Target, a nucleotidyltransferase domain-containing protein from Enterococcus faecalis (possibly one domain of it): MTGGKTEVNNFEEIINCINNQQKNKVVSVYLTGSRLYGFNQENSDYDLKVYVLPTIEDIALNRMVSKQINVGINNVDKVDIKDIRYQYSELTKPNFGSLHLLELPVYGEMLFSKKSIEAAFKSGKKNLLLSLLGTFRSRQKIEGTKENAHLYFLLETAKFWWENDPVFHYFQTDKAKELAKSCVEYRNGKSVNRSEWISESDALFEEIVKNKNNNKKQADYVSYEFLKVVERMLKNIGQEG
Starting binder, a minibinder of 70 residues: MRFDRSPAVGIVGNLARRLRQDGDDELADELEEARAAVRSASPSDMEPALARLRRVLIRVAPRLRERPRR

Predicted complex (target, then binder):
Amino acid sequence: MTGGKTEVNNFEEIINCINNQQKNKVVSVYLTGSRLYGFNQENSDYDLKVYVLPTIEDIALNRMVSKQINVGINNVDKVDIKDIRYQYSELTKPNFGSLHLLELPVYGEMLFSKKSIEAAFKSGKKNLLLSLLGTFRSRQKIEGTKENAHLYFLLETAKFWWENDPVFHYFQTDKAKELAKSCVEYRNGKSVNRSEWISESDALFEEIVKNKNNNKKQADYVSYEFLKVVERMLKNIGQEG
Amino acid sequence: MRFDRSPAVGIVGNLARRLRQDGDDELADELEEARAAVRSASPSDMEPALARLRRVLIRVAPRLRERPRR
Repeated sequence: MTGGKTEVNNFEEIINCINNQQKNKVVSVYLTGSRLYGFNQENSDYDLKVYVLPTIEDIALNRMVSKQINVGINNVDKVDIKDIRYQYSELTKPNFGSLHLLELPVYGEMLFSKKSIEAAFKSGKKNLLLSLLGTFRSRQKIEGTKENAHLYFLLETAKFWWENDPVFHYFQTDKAKELAKSCVEYRNGKSVNRSEWISESDALFEEIVKNKNNNKKQADYVSYEFLKVVERMLKNIGQEG
Repeated sequence: MRFDRSPAVGIVGNLARRLRQDGDDELADELEEARAAVRSASPSDMEPALARLRRVLIRVAPRLRERPRR
């Protein structure tokens, strides 16, 4: 059982629906959620994050586009629409909501190079891991086998990345696939002692917080590449005017 | 240098800051004035204000490509 793909026919229909409901031009669409992580069921939702261009009015009035729209096509219920400027934020402060950026978009184009994305995740690893473990803490009392799978994913990913740097295509690695198989077992009802996981999560969180090592090398590539993205946006506005 | 994500600065503010760092103070002033005109525009003034900002932004785009940091 593997996730992470949407058939071309389904995808074009979804994009048409998005284009009919809003005016910001779609740049890229990413798959996230359990289909990205690899422990989805066959009928699981497709969780999509859509990046769009701001209009000149959005830019002038400093309006950051962020909204959710209903699609209701196949297994896609709602999609999150975000301004491409959010992608810069997600790379300068990586978090649980940024994981999809370690993979290729399922539609459209990448705005940042693989090298810049890796550098950004490496540079922001502390914030990323604290976000994973913070999410674990916020959800640890929610019962169910699906939640067990998500909790295990959060904990074990944080444990692995504490000792290893995130890489582009992480979810294609043998390590991520092994973890996904374990997550599927929990989703299918493997029993768990959550108090053990909670203890591990708390201990790791404390260890990470105590670590005073700062990745002071800011990934200047992210800022430079975002300037190129802005340049492309400005040229497109000029062509339309 | 990193983009300042605060609402008070925004993308125009970051572009203006970059232009000044590169010595393009005049274009940076034009950019900030054009944005200010949009922010203060009445409904009847909005289209002209956006057109003005668009023209300035077209001039800004080539200044961003592969510029040296120093």
The structures here are computed, and so is every verdict on whether a change raises, lowers or preserves binding; nothing was measured.

## Candidate 1: R5->H with A61->Q

Is the variant carrying R5->H and A61->Q predicted to be a poorer binder of the target than the starting design, which serves as the first working design? The binder's R5, in the N-terminal loop, only grazes the target's Y88, S89, T92 and K93. Its A61, in helix 3, packs against the target's L234.

Result: No, an equivalent binder is predicted, and the working design stays as it is. H5 makes no lasting contact with the target. Q61 still packs on L234 and adds K235, while the binder's R35 gains a hydrogen bond to the target's N62. A likely reading is that R5 contributes little, so little is lost with it.

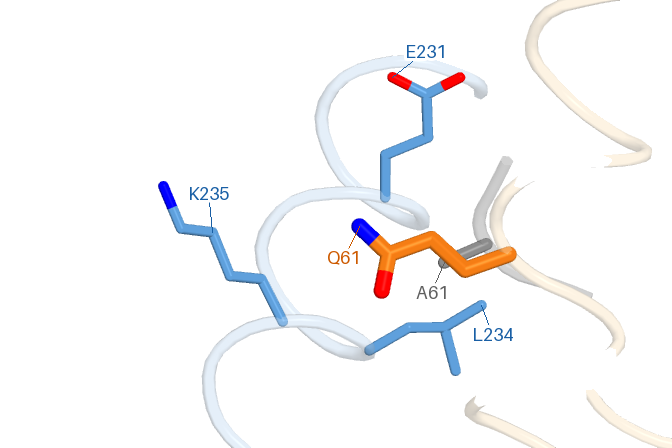
Close-up of A61->Q, with the old side chain in gray, the new one in orange and the target's E231, L234 and K235 in blue. Here and below, any dashes link polar atoms that lie close in one sampled model; the discussion ignores those that don't recur across predictions.

## Candidate 2: R5->L with R69->F

Would a variant with R5->L and R69->F be predicted to bind the target weaker than the working design, or stronger? R5 is the same lightly touching loop residue as before. R69, in the C-terminal loop, has no steady contact with the target.

Result: Stronger, most likely, and by a large predicted margin. Both substitutions are carried forward. L5 now packs on the target's R85 and Y88, F69 packs on its Y224, and the binder's I11 adds M233. Probably the greasy side chains suit these partly aromatic surroundings better than two charged arginines do. The pair is tested together, so the gain cannot be divided between them.

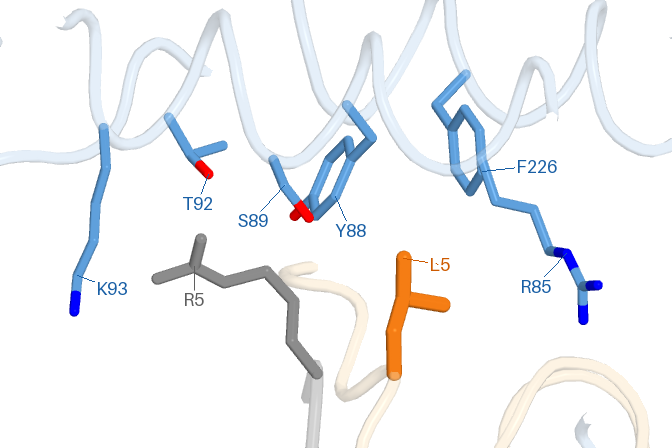
Close-up of R5->L, with the target's R85, Y88, S89, T92, K93 and F226.

## Candidate 3: F3->Y with R65->Q

Does combining F3->Y with R65->Q make the working design a weaker predicted binder of the target? The binder's F3, in the N-terminal loop, packs on the target's Y88, S223, F226, L227 and V230, and its backbone hydrogen-bonds to Y88. R65, in the C-terminal loop, forms a salt bridge with the target's E231 but also sits near the like-charged K235.

Result: Yes, much weaker by prediction, so the working design is kept. Y3 holds the backbone bond and the packing on Y88 and F226, but loses S223, L227 and V230. Q65 is uncharged and cannot form a salt bridge; it packs on E231 and bonds to it through its backbone. The binder's R54 also loses its salt bridge with E240 and its packing on G238. The lost packing at position 3 may contribute, though the pair does not isolate it.

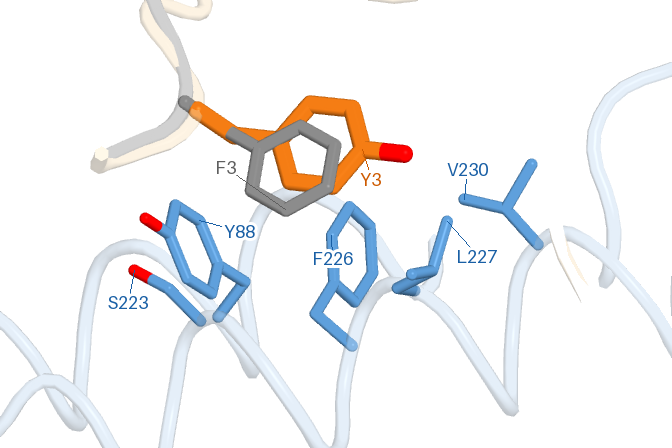
Close-up of F3->Y, with the target's Y88, S223, F226, L227 and V230.

## Candidate 4: R54->L with F69->K

State whether R54->L together with F69->K is predicted to be favourable or unfavourable for binding. R54, in helix 3, packs on the target's I56, I237, G238, E240 and G241. Its side chain also hydrogen-bonds to the backbone of I237 and forms a salt bridge with E240. F69 packs on Y224.

Result: Unfavourable, with a large predicted loss; neither substitution is adopted. The model finds no dependable placement for this variant, so there are no new contacts to read. Leucine has no charge with which to pair with E240, which may be part of the cost, but F69 changes at the same time.

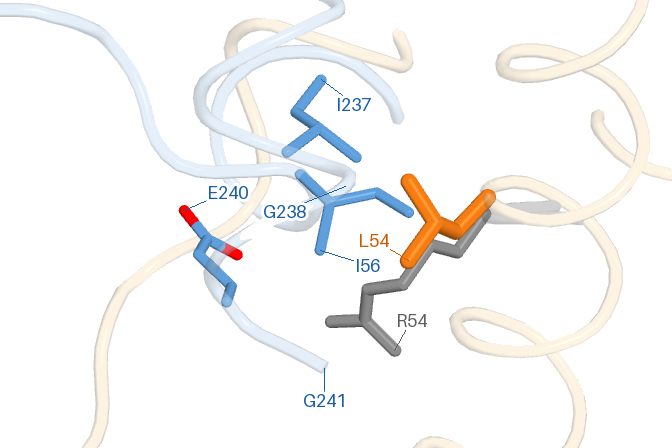
Close-up of R54->L, the variant laid onto the earlier design's pose, with the target's I56, I237, G238, E240 and G241.

## Candidate 5: P7->V with L64->M

P7->V plus L64->M: good idea or bad idea for predicted binding? P7, in the N-terminal loop, just brushes the target's N62. L64, in the loop after helix 3, lightly touches the target's L227, V230, E231 and L234.

Result: Bad idea; predicted binding drops sharply, and the working design stands. Again the computed pose is too uncertain to interpret. Both changes swap one nonpolar residue for another, and the light contacts beforehand do not explain so large a fall.

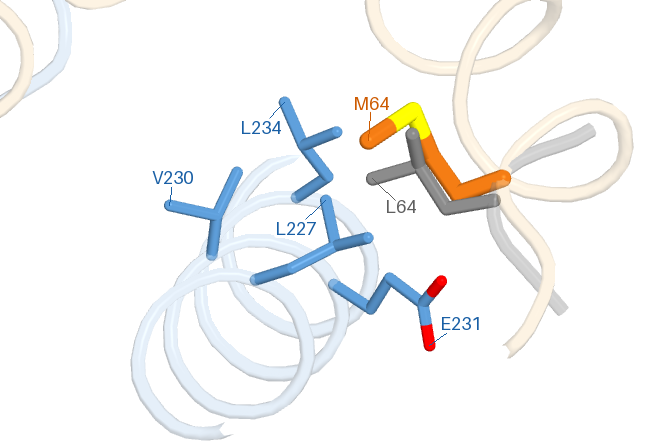
Close-up of L64->M, with the target's L227, V230, E231 and L234.

## Candidate 6: L5->M with L57->Y

Is the variant with L5->M and L57->Y predicted to be a poorer binder of the target than the working design? L5 packs on the target's R85 and Y88. L57, in helix 3, packs on the target's I56, L234 and I237, a wholly greasy set.

Result: Yes, a far poorer binder is predicted, and the candidate is set aside. No trustworthy pose emerges. Tyrosine is bulkier than leucine and brings a polar hydroxyl, which may sit badly among I56, L234 and I237. L5->M could share the blame.

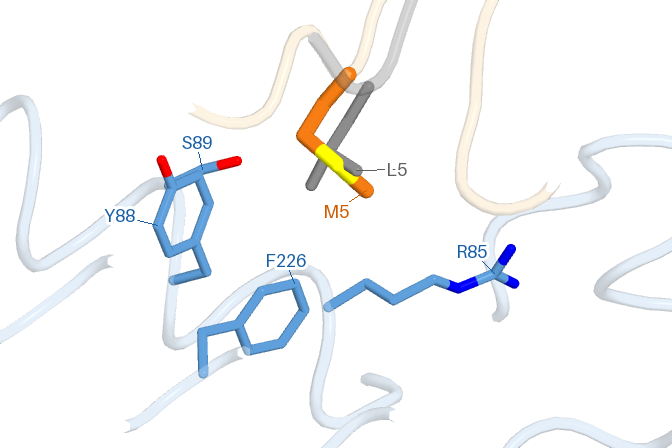
Close-up of L5->M, with the target's R85, Y88, S89 and F226.

## Candidate 7: F3->I with L5->M

Would F3->I and L5->M together be predicted to give weaker binding than the working design, or stronger? F3 has the broad packing described under candidate 3, along with its backbone bond to Y88. L5 packs on R85 and Y88.

Result: Weaker, most likely, and by a wide margin; the working design is unchanged. I3 keeps the backbone bond and the packing on Y88 and F226 but, like Y3 earlier, gives up S223, L227 and V230. M5 retains both of its partners and adds the target's M64. The binder's R54 also loses G241. Isoleucine is smaller than phenylalanine and has no ring, so lost packing at position 3 is a plausible cause, though not a separated one.

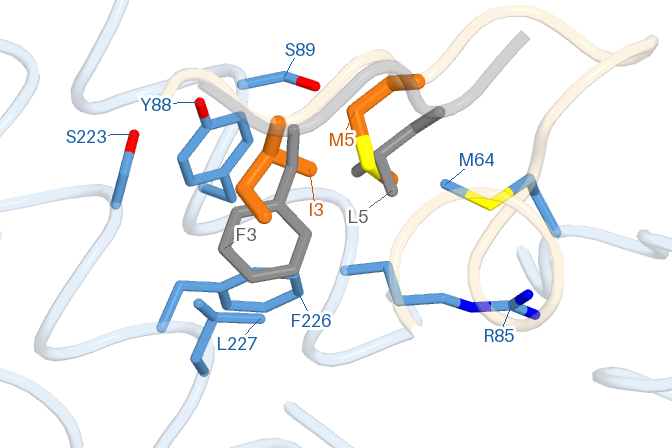
Close-up of F3->I and L5->M, with the target's M64, R85, Y88, S89, S223, F226 and L227.

## Candidate 8: V9->R with G10->N

Does putting in V9->R and G10->N make this a weaker predicted binder of the target? Both residues lie in the loop just before helix 1. V9 has no steady target contact, and G10 only skims the target's N62.

Result: No, a stronger one is predicted, by a clear margin, and both substitutions join the working design. R9 packs on the target's M64, and its backbone hydrogen-bonds to R85. N10 packs on N62 and hydrogen-bonds to it. The binder's P7 and A8 now reach Y88, and A8 also reaches R85, while F3 gives up its backbone bond to Y88 and its packing on Y88 and F226. Asparagine offers glycine's position a polar side chain, a likely match for the polar N62. The share of each change is unknown.

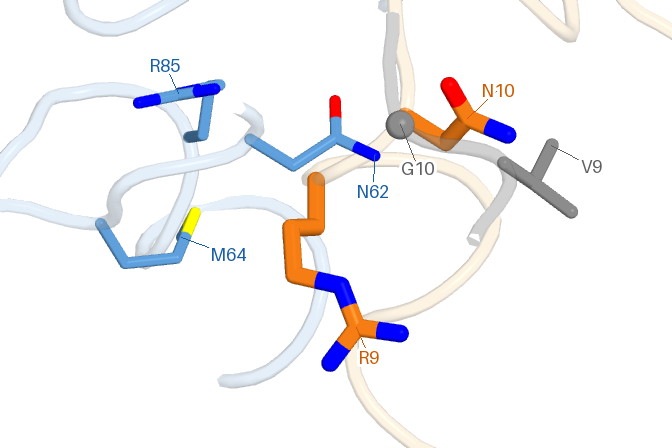
Close-up of V9->R and G10->N, the old binder laid onto the new pose, with the target's N62, M64 and R85.

## Candidate 9: A61->V with R67->N

State whether A61->V combined with R67->N is predicted to be favourable or unfavourable for binding. A61, in helix 3, packs on the target's L234. R67, in the C-terminal loop, merely skims L227.

Result: Neither; it looks neutral by prediction, and the working design is retained. The pose shifts. V61 packs on the target's L227 and E231 instead of L234, and N67 has no steady contact. The binder's R54 gains a hydrogen bond to the backbone of L234 and R65 packs on L227 and K228, but P7 loses Y88 and I11 loses V230 and M233. These gains and losses may roughly cancel.

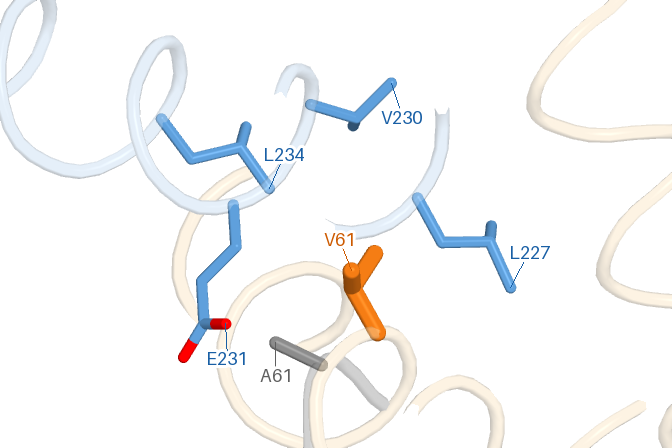
Close-up of A61->V, the old binder laid onto the new pose, with the target's L227, V230, E231 and L234.

## Candidate 10: L50->F with A61->S

L50->F alongside A61->S: good idea or bad idea for predicted binding? L50, in helix 3, packs on the target's I56 and E57. A61 packs on L234.

Result: Bad idea; predicted binding drops, plainly but not drastically, and the working design holds. F50 keeps both of its partners, while S61 only grazes E231 and L234. Elsewhere the binder's P7 loses Y88, R39 loses L61 and L57 loses I56, although R54 gains a salt bridge with E240 and F69 a backbone bond to Y88. The loss of greasy packing may outweigh these polar gains; which substitution is responsible stays open.

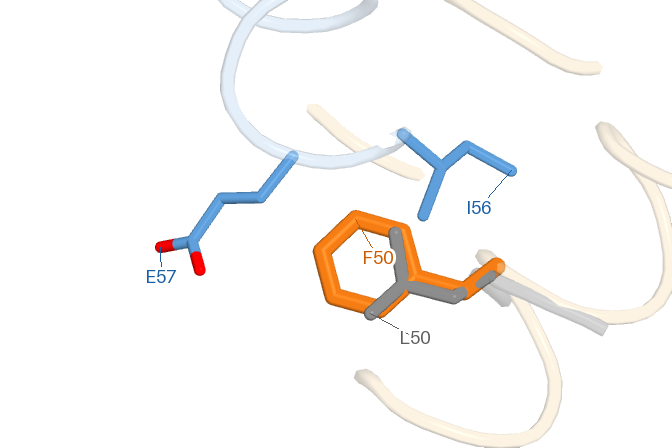
Close-up of L50->F, with the target's I56 and E57.

## Candidate 11: V12->A with P68->L

Is the variant bearing V12->A and P68->L predicted to be a poorer binder of the target than the working design? V12, in helix 1, barely meets the target's I59. P68, in the C-terminal loop, packs on Y224.

Result: Yes, a poorer binder is predicted, by a clear margin, so nothing is carried over. A12 touches I59 as lightly as before. L68 keeps Y224, bonds to it through its backbone, and adds L227 and K228; F69 also reaches K228. Against this, the binder's I11 loses I59 and L57 loses I56. That lost nonpolar packing may explain the drop.

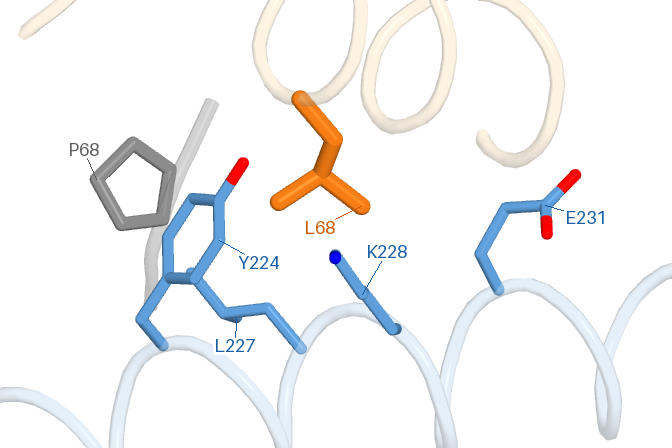
Close-up of P68->L, the old binder laid onto the new pose, with the target's Y224, L227, K228 and E231.

## Candidate 12: V12->P with R54->K

Would V12->P and R54->K be predicted to leave the binder weaker than the working design, or stronger? V12 has the same faint contact with I59. R54 packs on the target's I56 and I237, and its side chain hydrogen-bonds to the backbone of I237.

Result: Weaker, most likely, by a plain margin, and the working design remains. K54 keeps the positive charge, the packing and the bond to I237, and adds G238. P12 packs on I59. The only listed loss is the binder's L64 leaving L227, so the contacts do not really account for the decline.

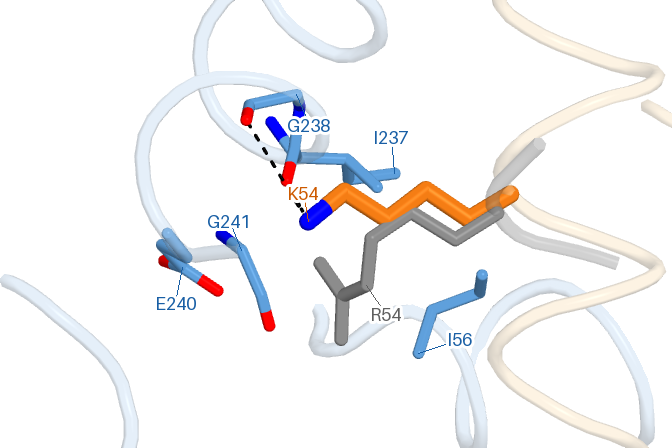
Close-up of R54->K, with the target's I56, I237, G238, E240 and G241.

## Candidate 13: R9->G with R67->H

Does pairing R9->G with R67->H make the working design a weaker predicted binder of the target? R9 packs on the target's M64 and its backbone bonds to R85. R67 only skims L227.

Result: Yes, far weaker by prediction, and R9 stays in the working design. G9 preserves the backbone bond to R85 but loses M64, as expected of a residue without a side chain. H67 has no steady contact. The binder's R39 gains a hydrogen bond to N62, while P7 loses Y88. The missing side chain at position 9 is a reasonable suspect, not a proven one.

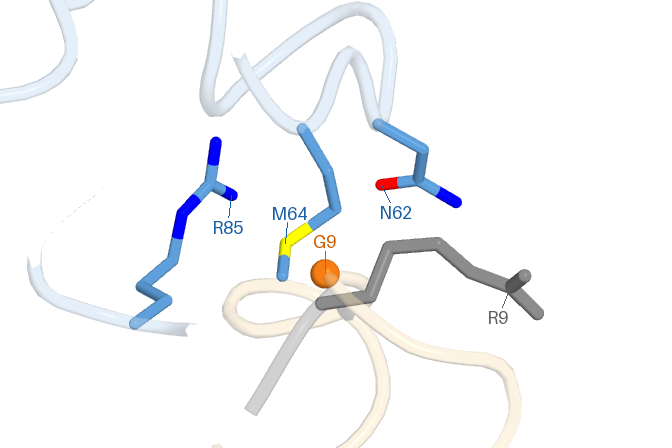
Close-up of R9->G, with the target's N62, M64 and R85.

## Candidate 14: R35->W with R54->D

State whether R35->W with R54->D is predicted to be favourable or unfavourable for binding. R35, in helix 2, packs on the target's A60. R54 has the packing on I56 and I237 and the side-chain bond to the backbone of I237 noted above.

Result: Unfavourable, with a large predicted loss, so the working design is kept. The model offers no pose worth reading. Aspartate is shorter than arginine and oppositely charged, so it probably cannot take over R54's contacts. The tryptophan, much bulkier and uncharged, may matter too.

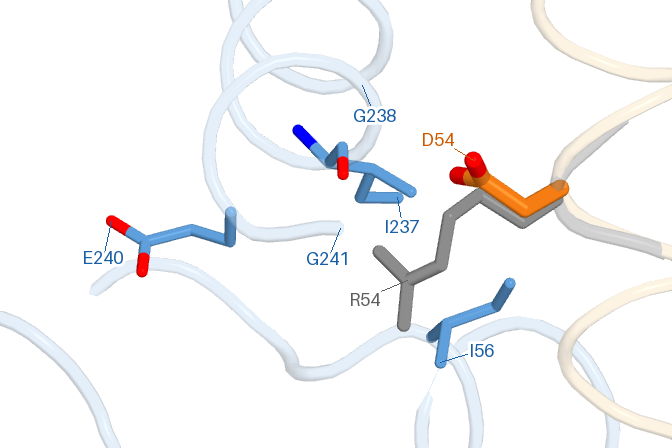
Close-up of R54->D, the variant laid onto the earlier design's pose, with the target's I56, I237, G238, E240 and G241.

## Candidate 15: R9->G with L53->F

R9->G plus L53->F: good idea or bad idea for predicted binding? R9 holds M64 and, through its backbone, R85. L53, in helix 3, packs on the target's I56 and A60.

Result: Bad idea; predicted binding falls steeply, and neither change is taken up. F53 retains I56 and A60 and adds I59, while G9 again keeps R85 and drops M64. The pose shifts, N10 loses both its bond to N62 and its packing there, and P7 loses Y88. The extra contact from the larger ring evidently does not compensate, and the loosened loop is a likely contributor.

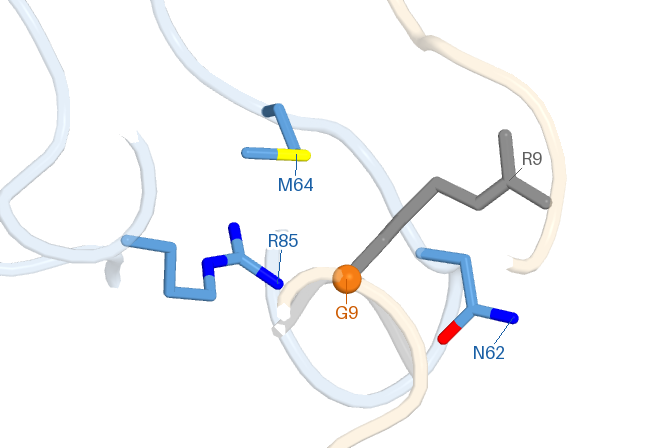
Close-up of R9->G, with the target's N62, M64 and R85.

## Candidate 16: R54->I with R70->Y

Is the variant with R54->I and R70->Y predicted to be a poorer binder of the target than the working design? R54 packs on I56 and I237 and bonds to the backbone of I237. R70, the binder's last residue, has no steady target contact.

Result: Yes, a much poorer binder is predicted, and the working design is untouched. Its placement on the target cannot be modelled with confidence. Isoleucine's side chain cannot hydrogen-bond, so the link to I237 would be lost, a probable part of the cost.

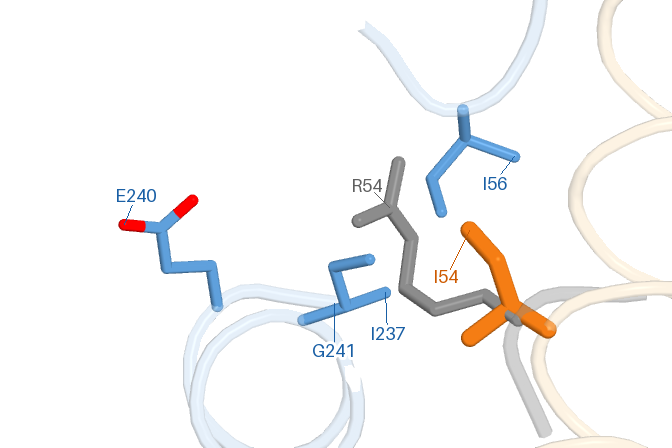
Close-up of R54->I, with the target's I56, I237, E240 and G241.

## Candidate 17: R67->M with P68->L

Would R67->M and P68->L be predicted to make binding weaker than in the working design, or stronger? R67 skims L227, and P68 packs on Y224.

Result: Probably neither; roughly equal binding is predicted, and the working design does not change. M67 has no steady contact. L68 makes the same contacts as in candidate 11: Y224, including a backbone bond, plus L227 and K228. The binder's L64 gains V230, but N10 loses its hydrogen bond to N62. Since P68->L is tolerated here, V12->A is the likelier source of the earlier drop.

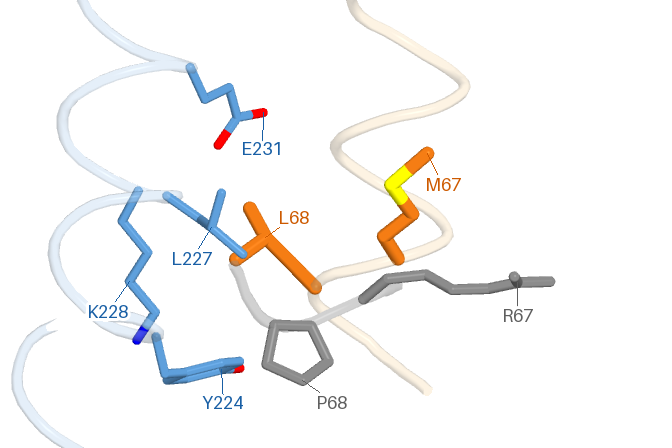
Close-up of R67->M and P68->L, the old binder laid onto the new pose, with the target's Y224, L227, K228 and E231.

## Candidate 18: R65->K with R70->Y

Does introducing R65->K and R70->Y make this a weaker predicted binder of the target? R65 packs on the target's E231 and forms a salt bridge with it. R70 still has no steady contact.

Result: No, a stronger one is predicted, by a clear margin, and both substitutions enter the working design. K65 keeps the positive charge but loses the salt bridge and only grazes L227. Y70 lightly touches Y88 and S223. Elsewhere the binder's F3 packs on S89 and L15 on L234. The contacts at the two changed positions do not explain the gain.

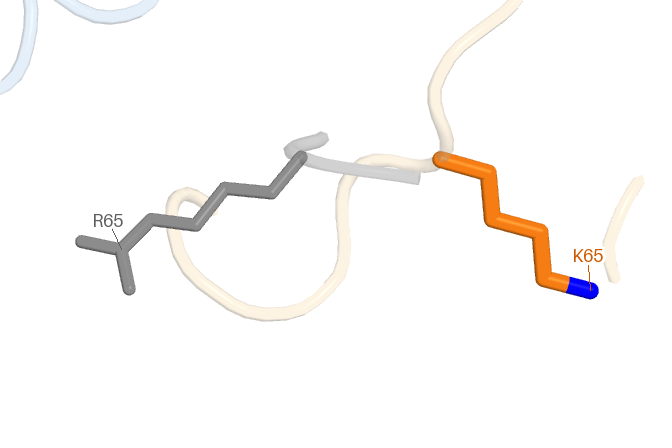
Close-up of R65->K, the old binder laid onto the new pose, with no target residue close enough to be drawn.

## The best design

The overall best is the working design after candidate 18. It differs from the start by R5->L, V9->R, G10->N, R65->K, R69->F and R70->Y, and its predicted improvement over the start is large.
Final binder: MRFDLSPARNIVGNLARRLRQDGDDELADELEEARAAVRSASPSDMEPALARLRRVLIRVAPRLKERPFY

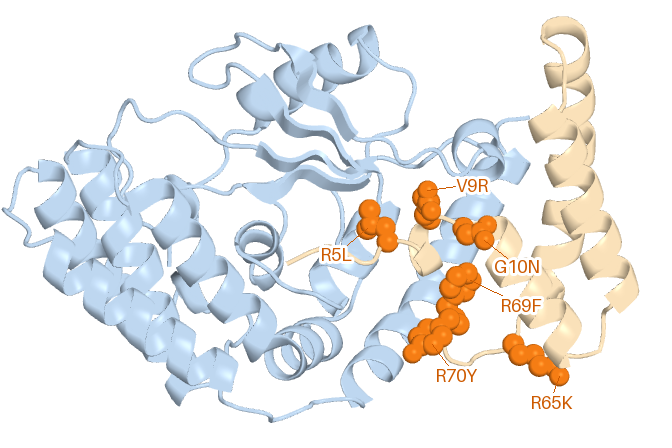
The whole final complex, with the target in pale blue, the binder in pale orange and the side chains that differ from the start as orange spheres.

## What this target wants from a binder

The predictions favor a greasy core along helix 3. L50, L53 and L57 lie against the target's I56, with A60, L234 and I237 close by. Leucine serves well at all three; the larger aromatic residues tried there all come with losses, though always beside a second change. Position 61 is more forgiving: alanine, glutamine and valine look equivalent.

Position 54 favors arginine. Leucine, isoleucine, aspartate and even lysine all accompany a predicted loss, each time with a partner substitution. Its packing on I56 and I237 and its bond to the backbone of I237 are worth protecting.

In the N-terminal loop, the predictions favor a nonpolar residue at position 5, with leucine the best supported. They also favor a side chain at position 9 that reaches M64, and asparagine at 10 beside N62. Glycine at 9 is best avoided. Phenylalanine at 3 is the safe choice, since tyrosine and isoleucine both appear in losing pairs.

In the C-terminal loop, phenylalanine at 69 belongs to a strongly favored pair. Positions 67 and 68 tolerate change, and the salt bridge from position 65 to E231 seems dispensable, as lysine there does well without it. Tyrosine at 70 appears in one winning and one losing pair, so its own value remains open.